# Notebook: edits to a nanobody against a RelE/ParE family toxin

Target, a type II toxin-antitoxin system RelE/ParE family toxin from Chromatiaceae: MRVHWHPSARDEADLAAAFYQRQREGLGRRFLDSLDDAVARASARPGIYPTLAPGIRKCRLKTFPYALVFRGEREIQILAVMHARRTPDYWRNRA

Starting binder, a nanobody numbered sequentially along its chain: QVQLQESGGGLVQAGGSLRLSCAASGRILSFRVMGWFRQAPGKEREFVTAINESGVPINYADSVKGRFTISRDNAKNTAYLQMNSLKPEDTAVYYCAGSVVLRAERASDFLYWGQGTQVTVSS

Modelled complex:
Amino acid sequence: MRVHWHPSARDEADLAAAFYQRQREGLGRRFLDSLDDAVARASARPGIYPTLAPGIRKCRLKTFPYALVFRGEREIQILAVMHARRTPDYWRNRA
Amino acid sequence: QVQLQESGGGLVQAGGSLRLSCAASGRILSFRVMGWFRQAPGKEREFVTAINESGVPINYADSVKGRFTISRDNAKNTAYLQMNSLKPEDTAVYYCAGSVVLRAERASDFLYWGQGTQVTVSS
């Protein structure tokens, strides 16, 4: 399964990891592990995740208040690593 | 899983040279910064140098300036530390580290660490 990252989504992932690392040693790595788990889940069975827009779905991280916003089936494109409190459509110009 | 693997350590006479390599694997996103730290017996781990994703060194510890050079090959996802004019004081375990922070210089800025490679400089 091929996974592609929008540059802004990568920035969001990196900034979130840095934020958690500043909170506690090891927490940034836990965030990235949770993110990797979410990417794996979205990649394995993309169609089970709820849609936000035509062709665009959301997969929540298990232990952090973030979700992957992604599209695709055989190739997955990550559009955002979205905090739960953000407006849900700020990523639309990335699609 | 993400792994950093150091290589190139060993025993060398004072005045000699070594080149350390750090290969990163399993990383979904590339590191913004790759760095080198070292720890001598009984001492705290200290920053040696780091390099950003554009291949520009961020800093060098004063004790190694002019003797050590960091470089990076993004295609191989590998960082290198060329160590010249080695001194017994350079004897330490050298650790590679990776960060997602753009200006990472403190150990707390680095999320991933290698196992370390021993460098021993004899008289």
């Amino acid at each position: 399964m091929r996974v592609h990252w929008h540059p802004s989504a990568r920035d969001e992932a990196d900034l979130a990891a840095a934020f958690y690392q500043r909170q506690r040693e090891g927490l940034g790595r836990r965030f990235l592990d949770s993110l990797d788990d979410a990417v794996a889940r979205a990649s394995a069975r993309p169609g089970i995740y709820p849609t936000l827009a035509p062709g665009i779905r959301k997969c929540r991280l298990k232990t952090f208040p973030y979700a992957l916003v992604f599209r695709g089936e055989r190739e997955i494109q990550i559009l955002a690593v979205m905090h739960a409190r953000r407006t849900p459509d700020y990523w639309r110009n990335r699609a | 899983q993400v792994q950093l693997q150091e290589s190139g350590g060993g025993l060398v006479q004072a005045g000699g040279s070594l080149r350390l390599s750090c290969a990163a694997s399993g990383r979904i996103l590339s590191f913004r910064v790759m760095g080198w730290f070292r720890q001598a017996p009984g001492k705290e781990r200290e920053f040696v140098t780091a390099i950003n994703e554009s291949g520009v060194p961020i800093n060098y510890a004063d004790s190694v300036k002019g003797r050590f050079t960091i470089s990076r090959d993004n295609a191989k996802n590998t960082a290198y530390l060329q160590m010249n004019s080695l001194k017994p004081e350079d004897t330490a375990v050298y650790y590679c580290a990776g960060s997602v922070v753009l200006r990472a210089e403190r150990a707390s800025d680095f999320l991933y660490w290698g196992q370390g490679t021993q460098v021993t400089v004899s008289s």

Every structure and every binding outcome below comes from computation; none has been measured at the bench.

## Arg27 to Lys with Ser108 to Asp

Mutant Arg27 to Lys plus Ser108 to Asp; predicted target binding diminished. The starting design stays the running best. There, binder Arg27, in CDR1, lightly touches target Asp14 and Leu32, while Ser108, in CDR3, grazes target Gln21. The model places neither new side chain reliably, so the contacts don't explain the loss. Lys27 keeps the positive charge and Asp108 adds a negative one, but the pair can't be separated.

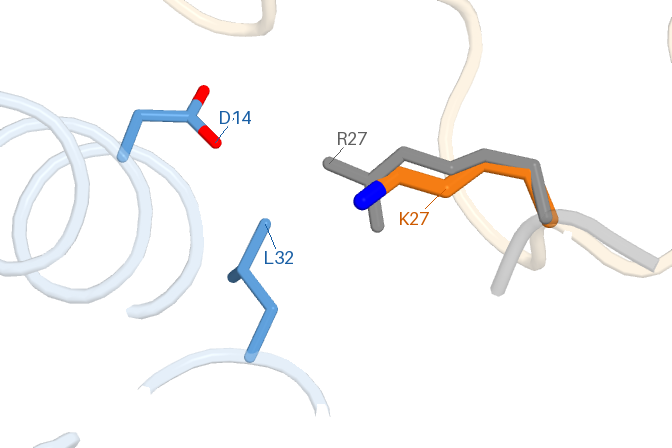
Arg27 to Lys, with the old side chain gray, the new one orange and target residues Asp14 and Leu32 blue; the variant is laid onto the earlier design's pose. Each close-up shows one of several predicted models, with close polar atoms joined by dashes; the text follows the consensus of the predictions, so the two can differ.

## Phe31 to Gly with Val101 to Ala

Computed check on Phe31 to Gly plus Val101 to Ala: affinity flag down. Neither edit is kept. In the running best, Phe31 (CDR1) has slight contact with target Arg10, and Val101 (CDR3) has slight contact with target Ala18. Both edits remove nonpolar bulk, which may cost some burial, though the variant's own pose is too uncertain to show it.

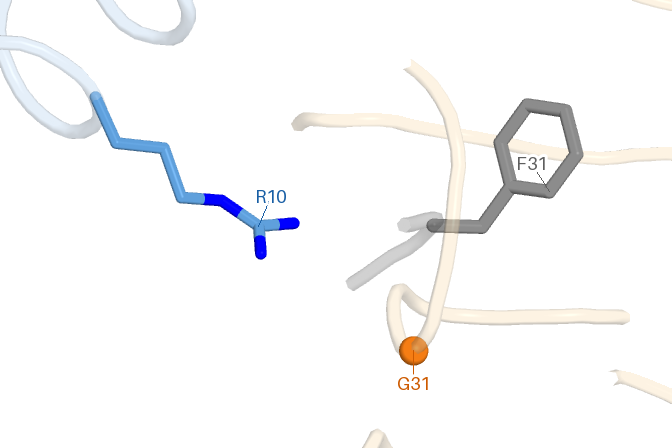
Phe31 to Gly beside target Arg10, with the variant laid onto the earlier design's pose.

## Ile28 to Tyr with Val101 to Ile

Following Ile28 to Tyr and Val101 to Ile, the complex with the target is predicted to be far more stable. Both edits carry forward. Ile28, in CDR1, rests against target Asp36 alone; Tyr28 reaches Val3, Asp36, Val39 and Ala40. In CDR3, Ile101 turns a slight touch on target Ala18 into firm contact with Ala18 and Gln21. Elsewhere, binder Arg32 now also lies against target Asp14, and Ser108's backbone hydrogen-bonds to Gln21. The larger side chains probably cover more of the target's nonpolar surface, but the gain belongs to the pair.

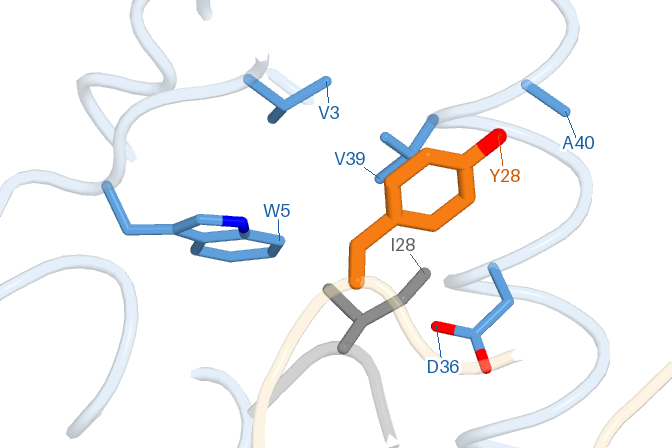
Ile28 to Tyr among target residues Val3, Trp5, Asp36, Val39 and Ala40.

## Arg32 to Ile with Glu53 to Trp

Predicted binding by the Arg32 to Ile, Glu53 to Trp variant trails that of the running best by a wide margin. Neither edit is kept. Arg32, in CDR1, forms salt bridges with target Asp11 and Asp14, despite sitting near the like-charged Arg10. Glu53, in CDR2, pairs with that same Arg10. Both replacements are uncharged, so the likely cost is lost charge pairing. No trustworthy pose shows what replaces it, or which edit matters more.

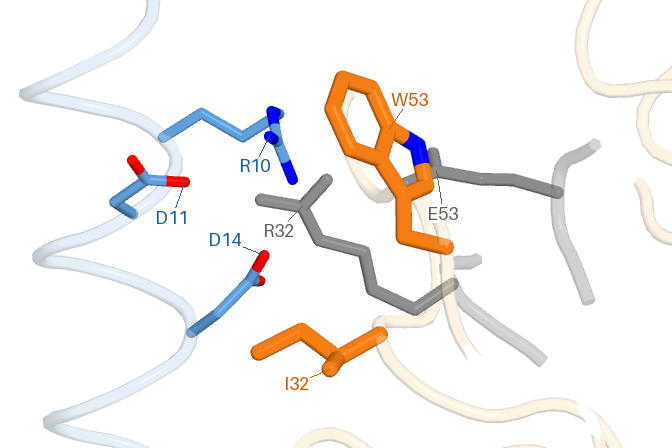
Arg32 to Ile and Glu53 to Trp near target residues Arg10, Asp11 and Asp14.

## Phe31 to Tyr

The Phe31 to Tyr variant has been compared with the running best, and its predicted binding is judged much worse. Phe31 stays. Its light touch on target Arg10 disappears, and Tyr31 makes no lasting contact of its own. The neighbors shift too: binder Tyr28 gains target Trp5 but loses Val3 and Ala40, and Leu29 loses Arg10. The added hydroxyl is the only chemical change, so its polarity may disturb how this loop settles.

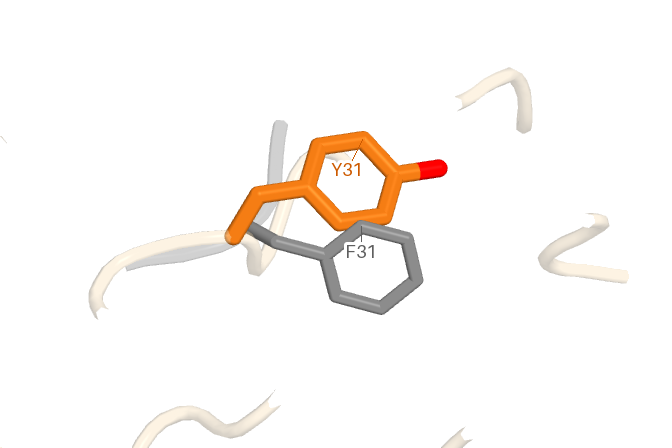
Phe31 to Tyr, with no target residue close enough to be drawn.

## Phe110 to Trp with Tyr112 to Phe

The interface of the Phe110 to Trp, Tyr112 to Phe variant is likely much worse than that of the running best. Neither edit is kept. Both positions lie in CDR3. Phe110's slight contact with target Gln21 is gone in Trp110. Phe112 still rests against target Arg29 and Leu32, as Tyr112 does, but it has no hydroxyl and loses the hydrogen bond to Asp33. Binder Arg27 gains contact with target Asp36, which evidently doesn't compensate. The lost bond may contribute, but the larger Trp110 can't be ruled out.

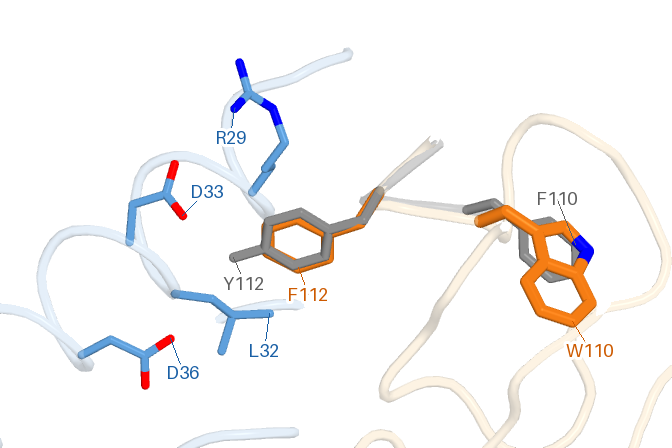
Tyr112 to Phe and Phe110 to Trp near target residues Arg29, Leu32, Asp33 and Asp36.

## Val100 to Tyr with Ile101 to Leu

Mutant Val100 to Tyr plus Ile101 to Leu; predicted target binding strongly diminished. The running best stands. In it, Val100 lies against target Asp14 and Leu32, and its CDR3 neighbor Ile101 against Ala18 and Gln21. Tyr100 is much bulkier, while Leu101 keeps the size but changes the shape, so a poorer fit is plausible. With no reliable pose for either, that remains a guess about the pair.

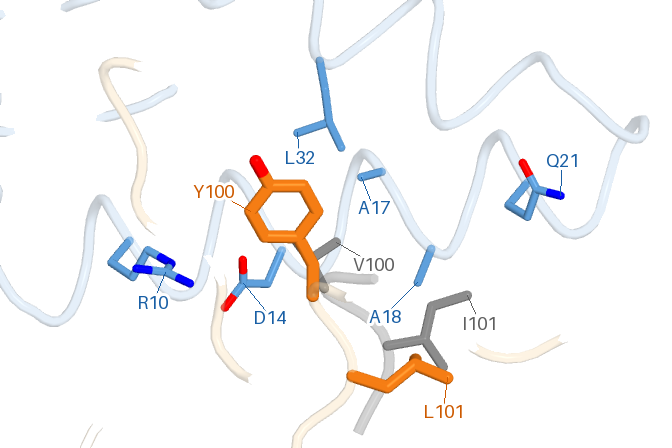
Val100 to Tyr and Ile101 to Leu near target residues Arg10, Asp14, Ala17, Ala18, Gln21 and Leu32.

## Leu29 to Phe with Leu111 to Asp

Computed check on Leu29 to Phe plus Leu111 to Asp: affinity flag sharply down. Neither edit is kept. Leu29, in CDR1, contacts target Trp5 and Arg10. Leu111, in CDR3, covers target Gln21, Gly28, Arg29 and Leu32. Asp111 would put a charge where a nonpolar side chain was buried, a likely penalty even with Arg29 nearby. The variant's pose is unresolved, and Phe29's share is unknown.

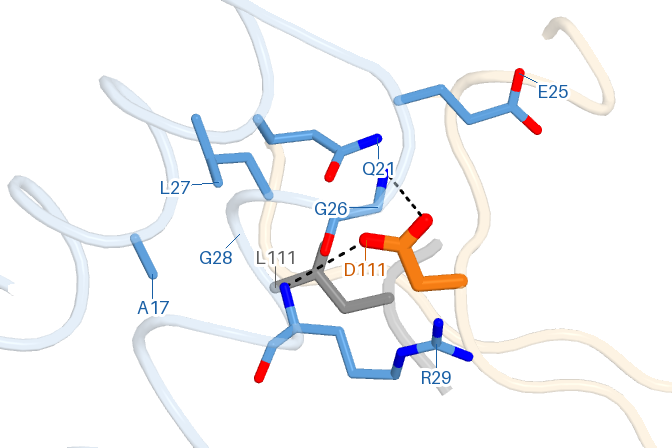
Leu111 to Asp near target residues Ala17, Gln21, Glu25, Gly26, Leu27, Gly28 and Arg29.

## Arg32 to Ile with Leu111 to Tyr

Following Arg32 to Ile and Leu111 to Tyr, the complex with the target is predicted to be far less stable. The running best keeps Arg32 and Leu111. Ile32 can't form the salt bridges that Arg32 makes with target Asp11 and Asp14, which probably hurts. Tyr111 is aromatic but brings a polar hydroxyl to the Gln21, Gly28, Arg29 and Leu32 surface. Neither new side chain is placed dependably, so Tyr111's effect can't be isolated.

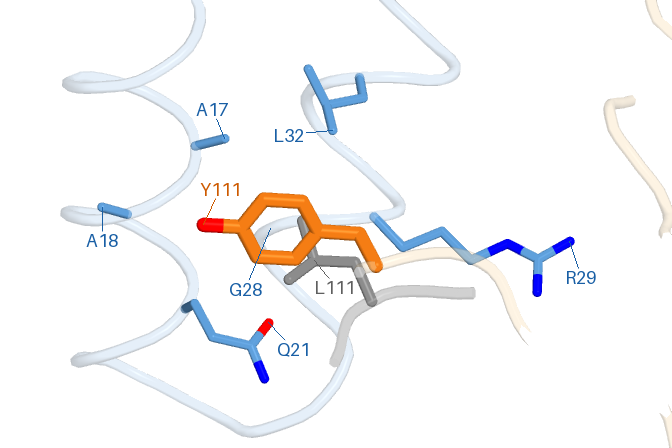
Leu111 to Tyr near target residues Ala17, Ala18, Gln21, Gly28, Arg29 and Leu32.

## Arg32 to Glu

Predicted binding by the Arg32 to Glu variant falls far short of that of the running best. Arg32 stays. This single edit reverses the charge facing target Asp11 and Asp14, so salt bridges probably give way to repulsion. Glu32 might be expected to suit target Arg10, yet the prediction shows no net benefit, and no dependable pose emerges.

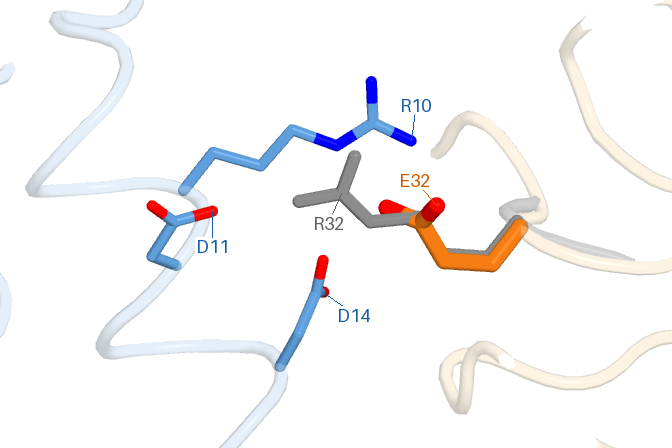
Arg32 to Glu near target residues Arg10, Asp11 and Asp14, with the variant laid onto the earlier design's pose.

## Phe110 to Leu with Tyr112 to Arg

The Phe110 to Leu, Tyr112 to Arg variant has been compared with the running best, and its predicted binding is judged much worse. Neither edit is kept. Tyr112 sits against target Arg29 and Leu32 and hydrogen-bonds to Asp33. Arg112 would bring a positive charge toward Arg29, so repulsion is a reasonable suspicion, although Asp33 is also close. Leu110 replaces an aromatic ring that only skims Gln21. The pose is too unsure to divide the blame.

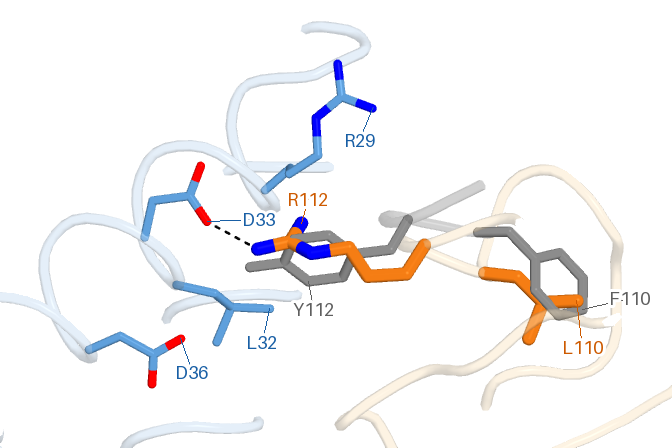
Tyr112 to Arg and Phe110 to Leu near target residues Arg29, Leu32, Asp33 and Asp36.

## Leu111 to Phe

The interface of the Leu111 to Phe variant is likely better than that of the running best. Phe111 carries forward. It keeps Leu111's contacts with target Gln21, Gly28, Arg29 and Leu32 and adds Ala17. Because this edit stands alone, the predicted gain is its own. The larger, wholly nonpolar ring probably fills this surface more completely.

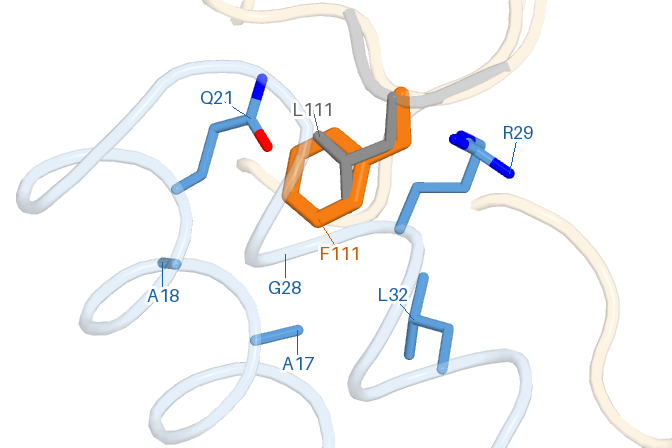
Leu111 to Phe among target residues Ala17, Ala18, Gln21, Gly28, Arg29 and Leu32.

## Phe31 to Leu

Mutant Phe31 to Leu; predicted target binding strongly diminished. Phe31 stays. Leu31 keeps the same faint touch on target Arg10, so direct contact doesn't account for the drop. The one recorded loss is elsewhere: binder Tyr112 no longer hydrogen-bonds to target Asp33. How a CDR1 edit leads to that CDR3 change is not clear from the contacts.

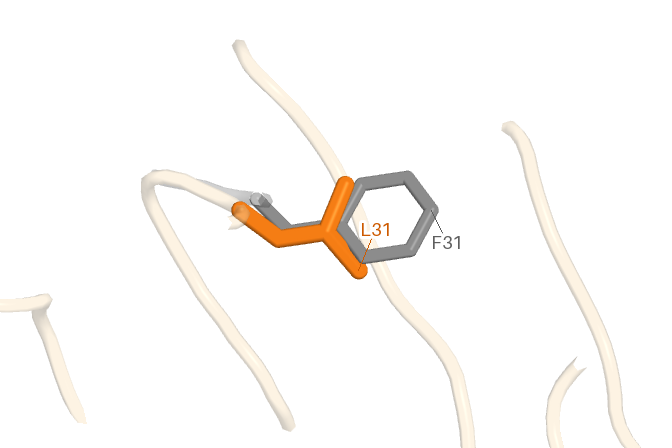
Phe31 to Leu, with no target residue close enough to be drawn.

## Tyr28 to Leu with Arg106 to Lys

Computed check on Tyr28 to Leu plus Arg106 to Lys: affinity flag down. Neither edit is kept. Leu28 holds on to target Val3 but loses Asp36, Val39 and Ala40, probably because it is smaller and lacks the aromatic ring. In CDR3, position 106 has no lasting target contact as either Arg or Lys. The visible losses therefore point to position 28, without proving that Lys106 is neutral.

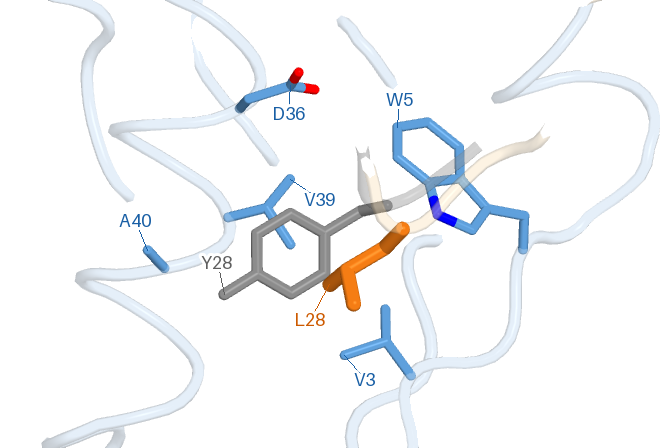
Tyr28 to Leu among target residues Val3, Trp5, Asp36, Val39 and Ala40.

## Glu53 to Asp with Phe111 to Leu

Following Glu53 to Asp and Phe111 to Leu, the complex with the target is predicted to be less stable. The running best keeps Glu53 and Phe111. Leu111 gives up target Ala17 and Leu32, consistent with the single edit that favored Phe here. Asp53 has the right charge but a shorter side chain, and the salt bridge to target Arg10 is lost. Binder Ile101 gains Gln21, while Arg27 loses Leu32. How much Asp53 adds to the deficit is unresolved.

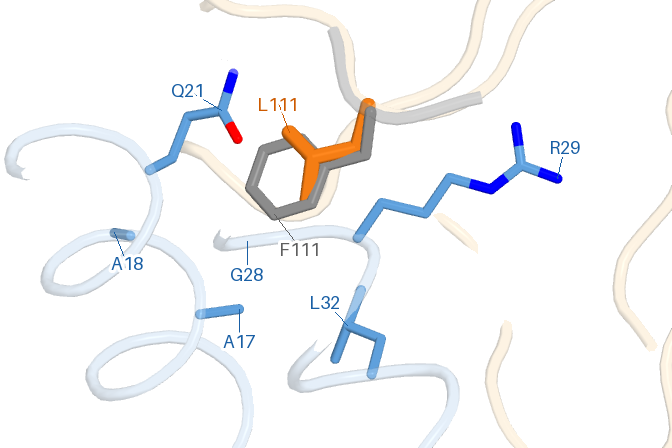
Phe111 to Leu near target residues Ala17, Ala18, Gln21, Gly28, Arg29 and Leu32.

## Asp109 to Glu with Tyr112 to Asp

Predicted binding by the Asp109 to Glu, Tyr112 to Asp variant surpasses that of the running best. Both edits carry forward. Position 109, in CDR3, has no lasting target contact before or after. Asp112 gives up nearly everything Tyr112 held, keeping only a light touch on target Arg29. Meanwhile binder Arg27 gains a salt bridge with target Asp33 and a side-chain hydrogen bond to Leu32's backbone, and Tyr28's backbone hydrogen-bonds to Asp36. Glu53 loses its salt bridge with Arg10. The smaller Asp112 may leave Arg27 room to reach Asp33, but the gain belongs to the pair.

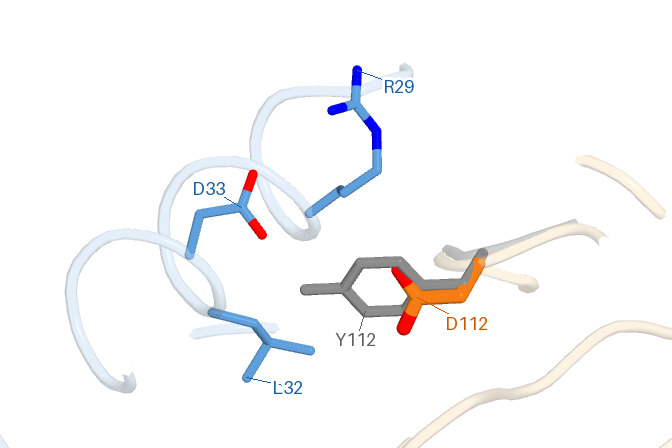
Tyr112 to Asp near target residues Arg29, Leu32 and Asp33.

## The overall best

This variant is the overall best, predicted to bind far better than the start. It carries Tyr28, Ile101, Glu109, Phe111 and Asp112: QVQLQESGGGLVQAGGSLRLSCAASGRYLSFRVMGWFRQAPGKEREFVTAINESGVPINYADSVKGRFTISRDNAKNTAYLQMNSLKPEDTAVYYCAGSVILRAERASEFFDWGQGTQVTVSS

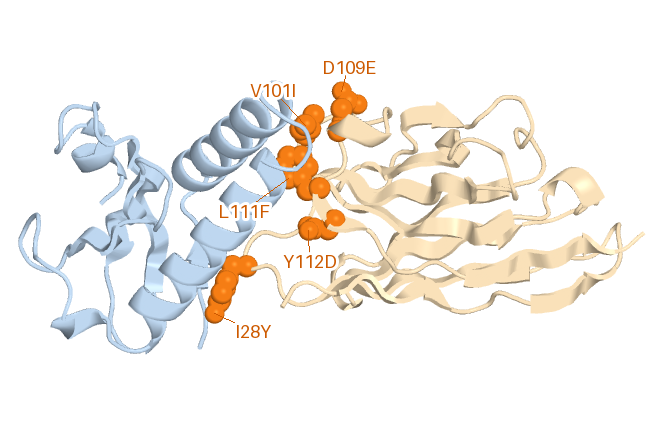
The whole final complex, with the target pale blue, the binder pale orange and the side chains that differ from the start shown as orange spheres.

## What this target wants from a binder

The predictions favor a CDR1 that joins positive charge to nonpolar bulk. Arg32 answers target Asp11 and Asp14, and reversing its charge is heavily penalized on its own. Arg27 pairs with Asp33 and Asp36 in the final model; Lys there was tried only alongside another edit. Tyr28 suits the patch of Val3, Asp36, Val39 and Ala40 better than a smaller aliphatic side chain, though both comparisons came in pairs. Leu29 covers Trp5, Arg10 and Leu35. Phe31 is best left alone: Tyr and Leu each fare much worse singly, for reasons its faint contact doesn't explain.

In CDR3, the predictions favor a large, purely nonpolar ring at 111, against Ala17, Gln21, Gly28, Arg29 and Leu32. Phe beats Leu there in a single edit, while Asp and Tyr failed only in company. Val100 and Ile101 supply compact nonpolar contact near Asp14, Leu32 and Ala18. Asp112 is favored in its pairing with Glu109, whereas Phe and Arg at 112 did poorly beside changes at Phe110. Glu53's salt bridge with Arg10 looks helpful but not essential, since the final design lacks it.

What to avoid, on these predictions, is losing the positive charge at 32, shrinking the side chains at 28 or 111, or judging a residue such as Phe31 by its direct contacts alone.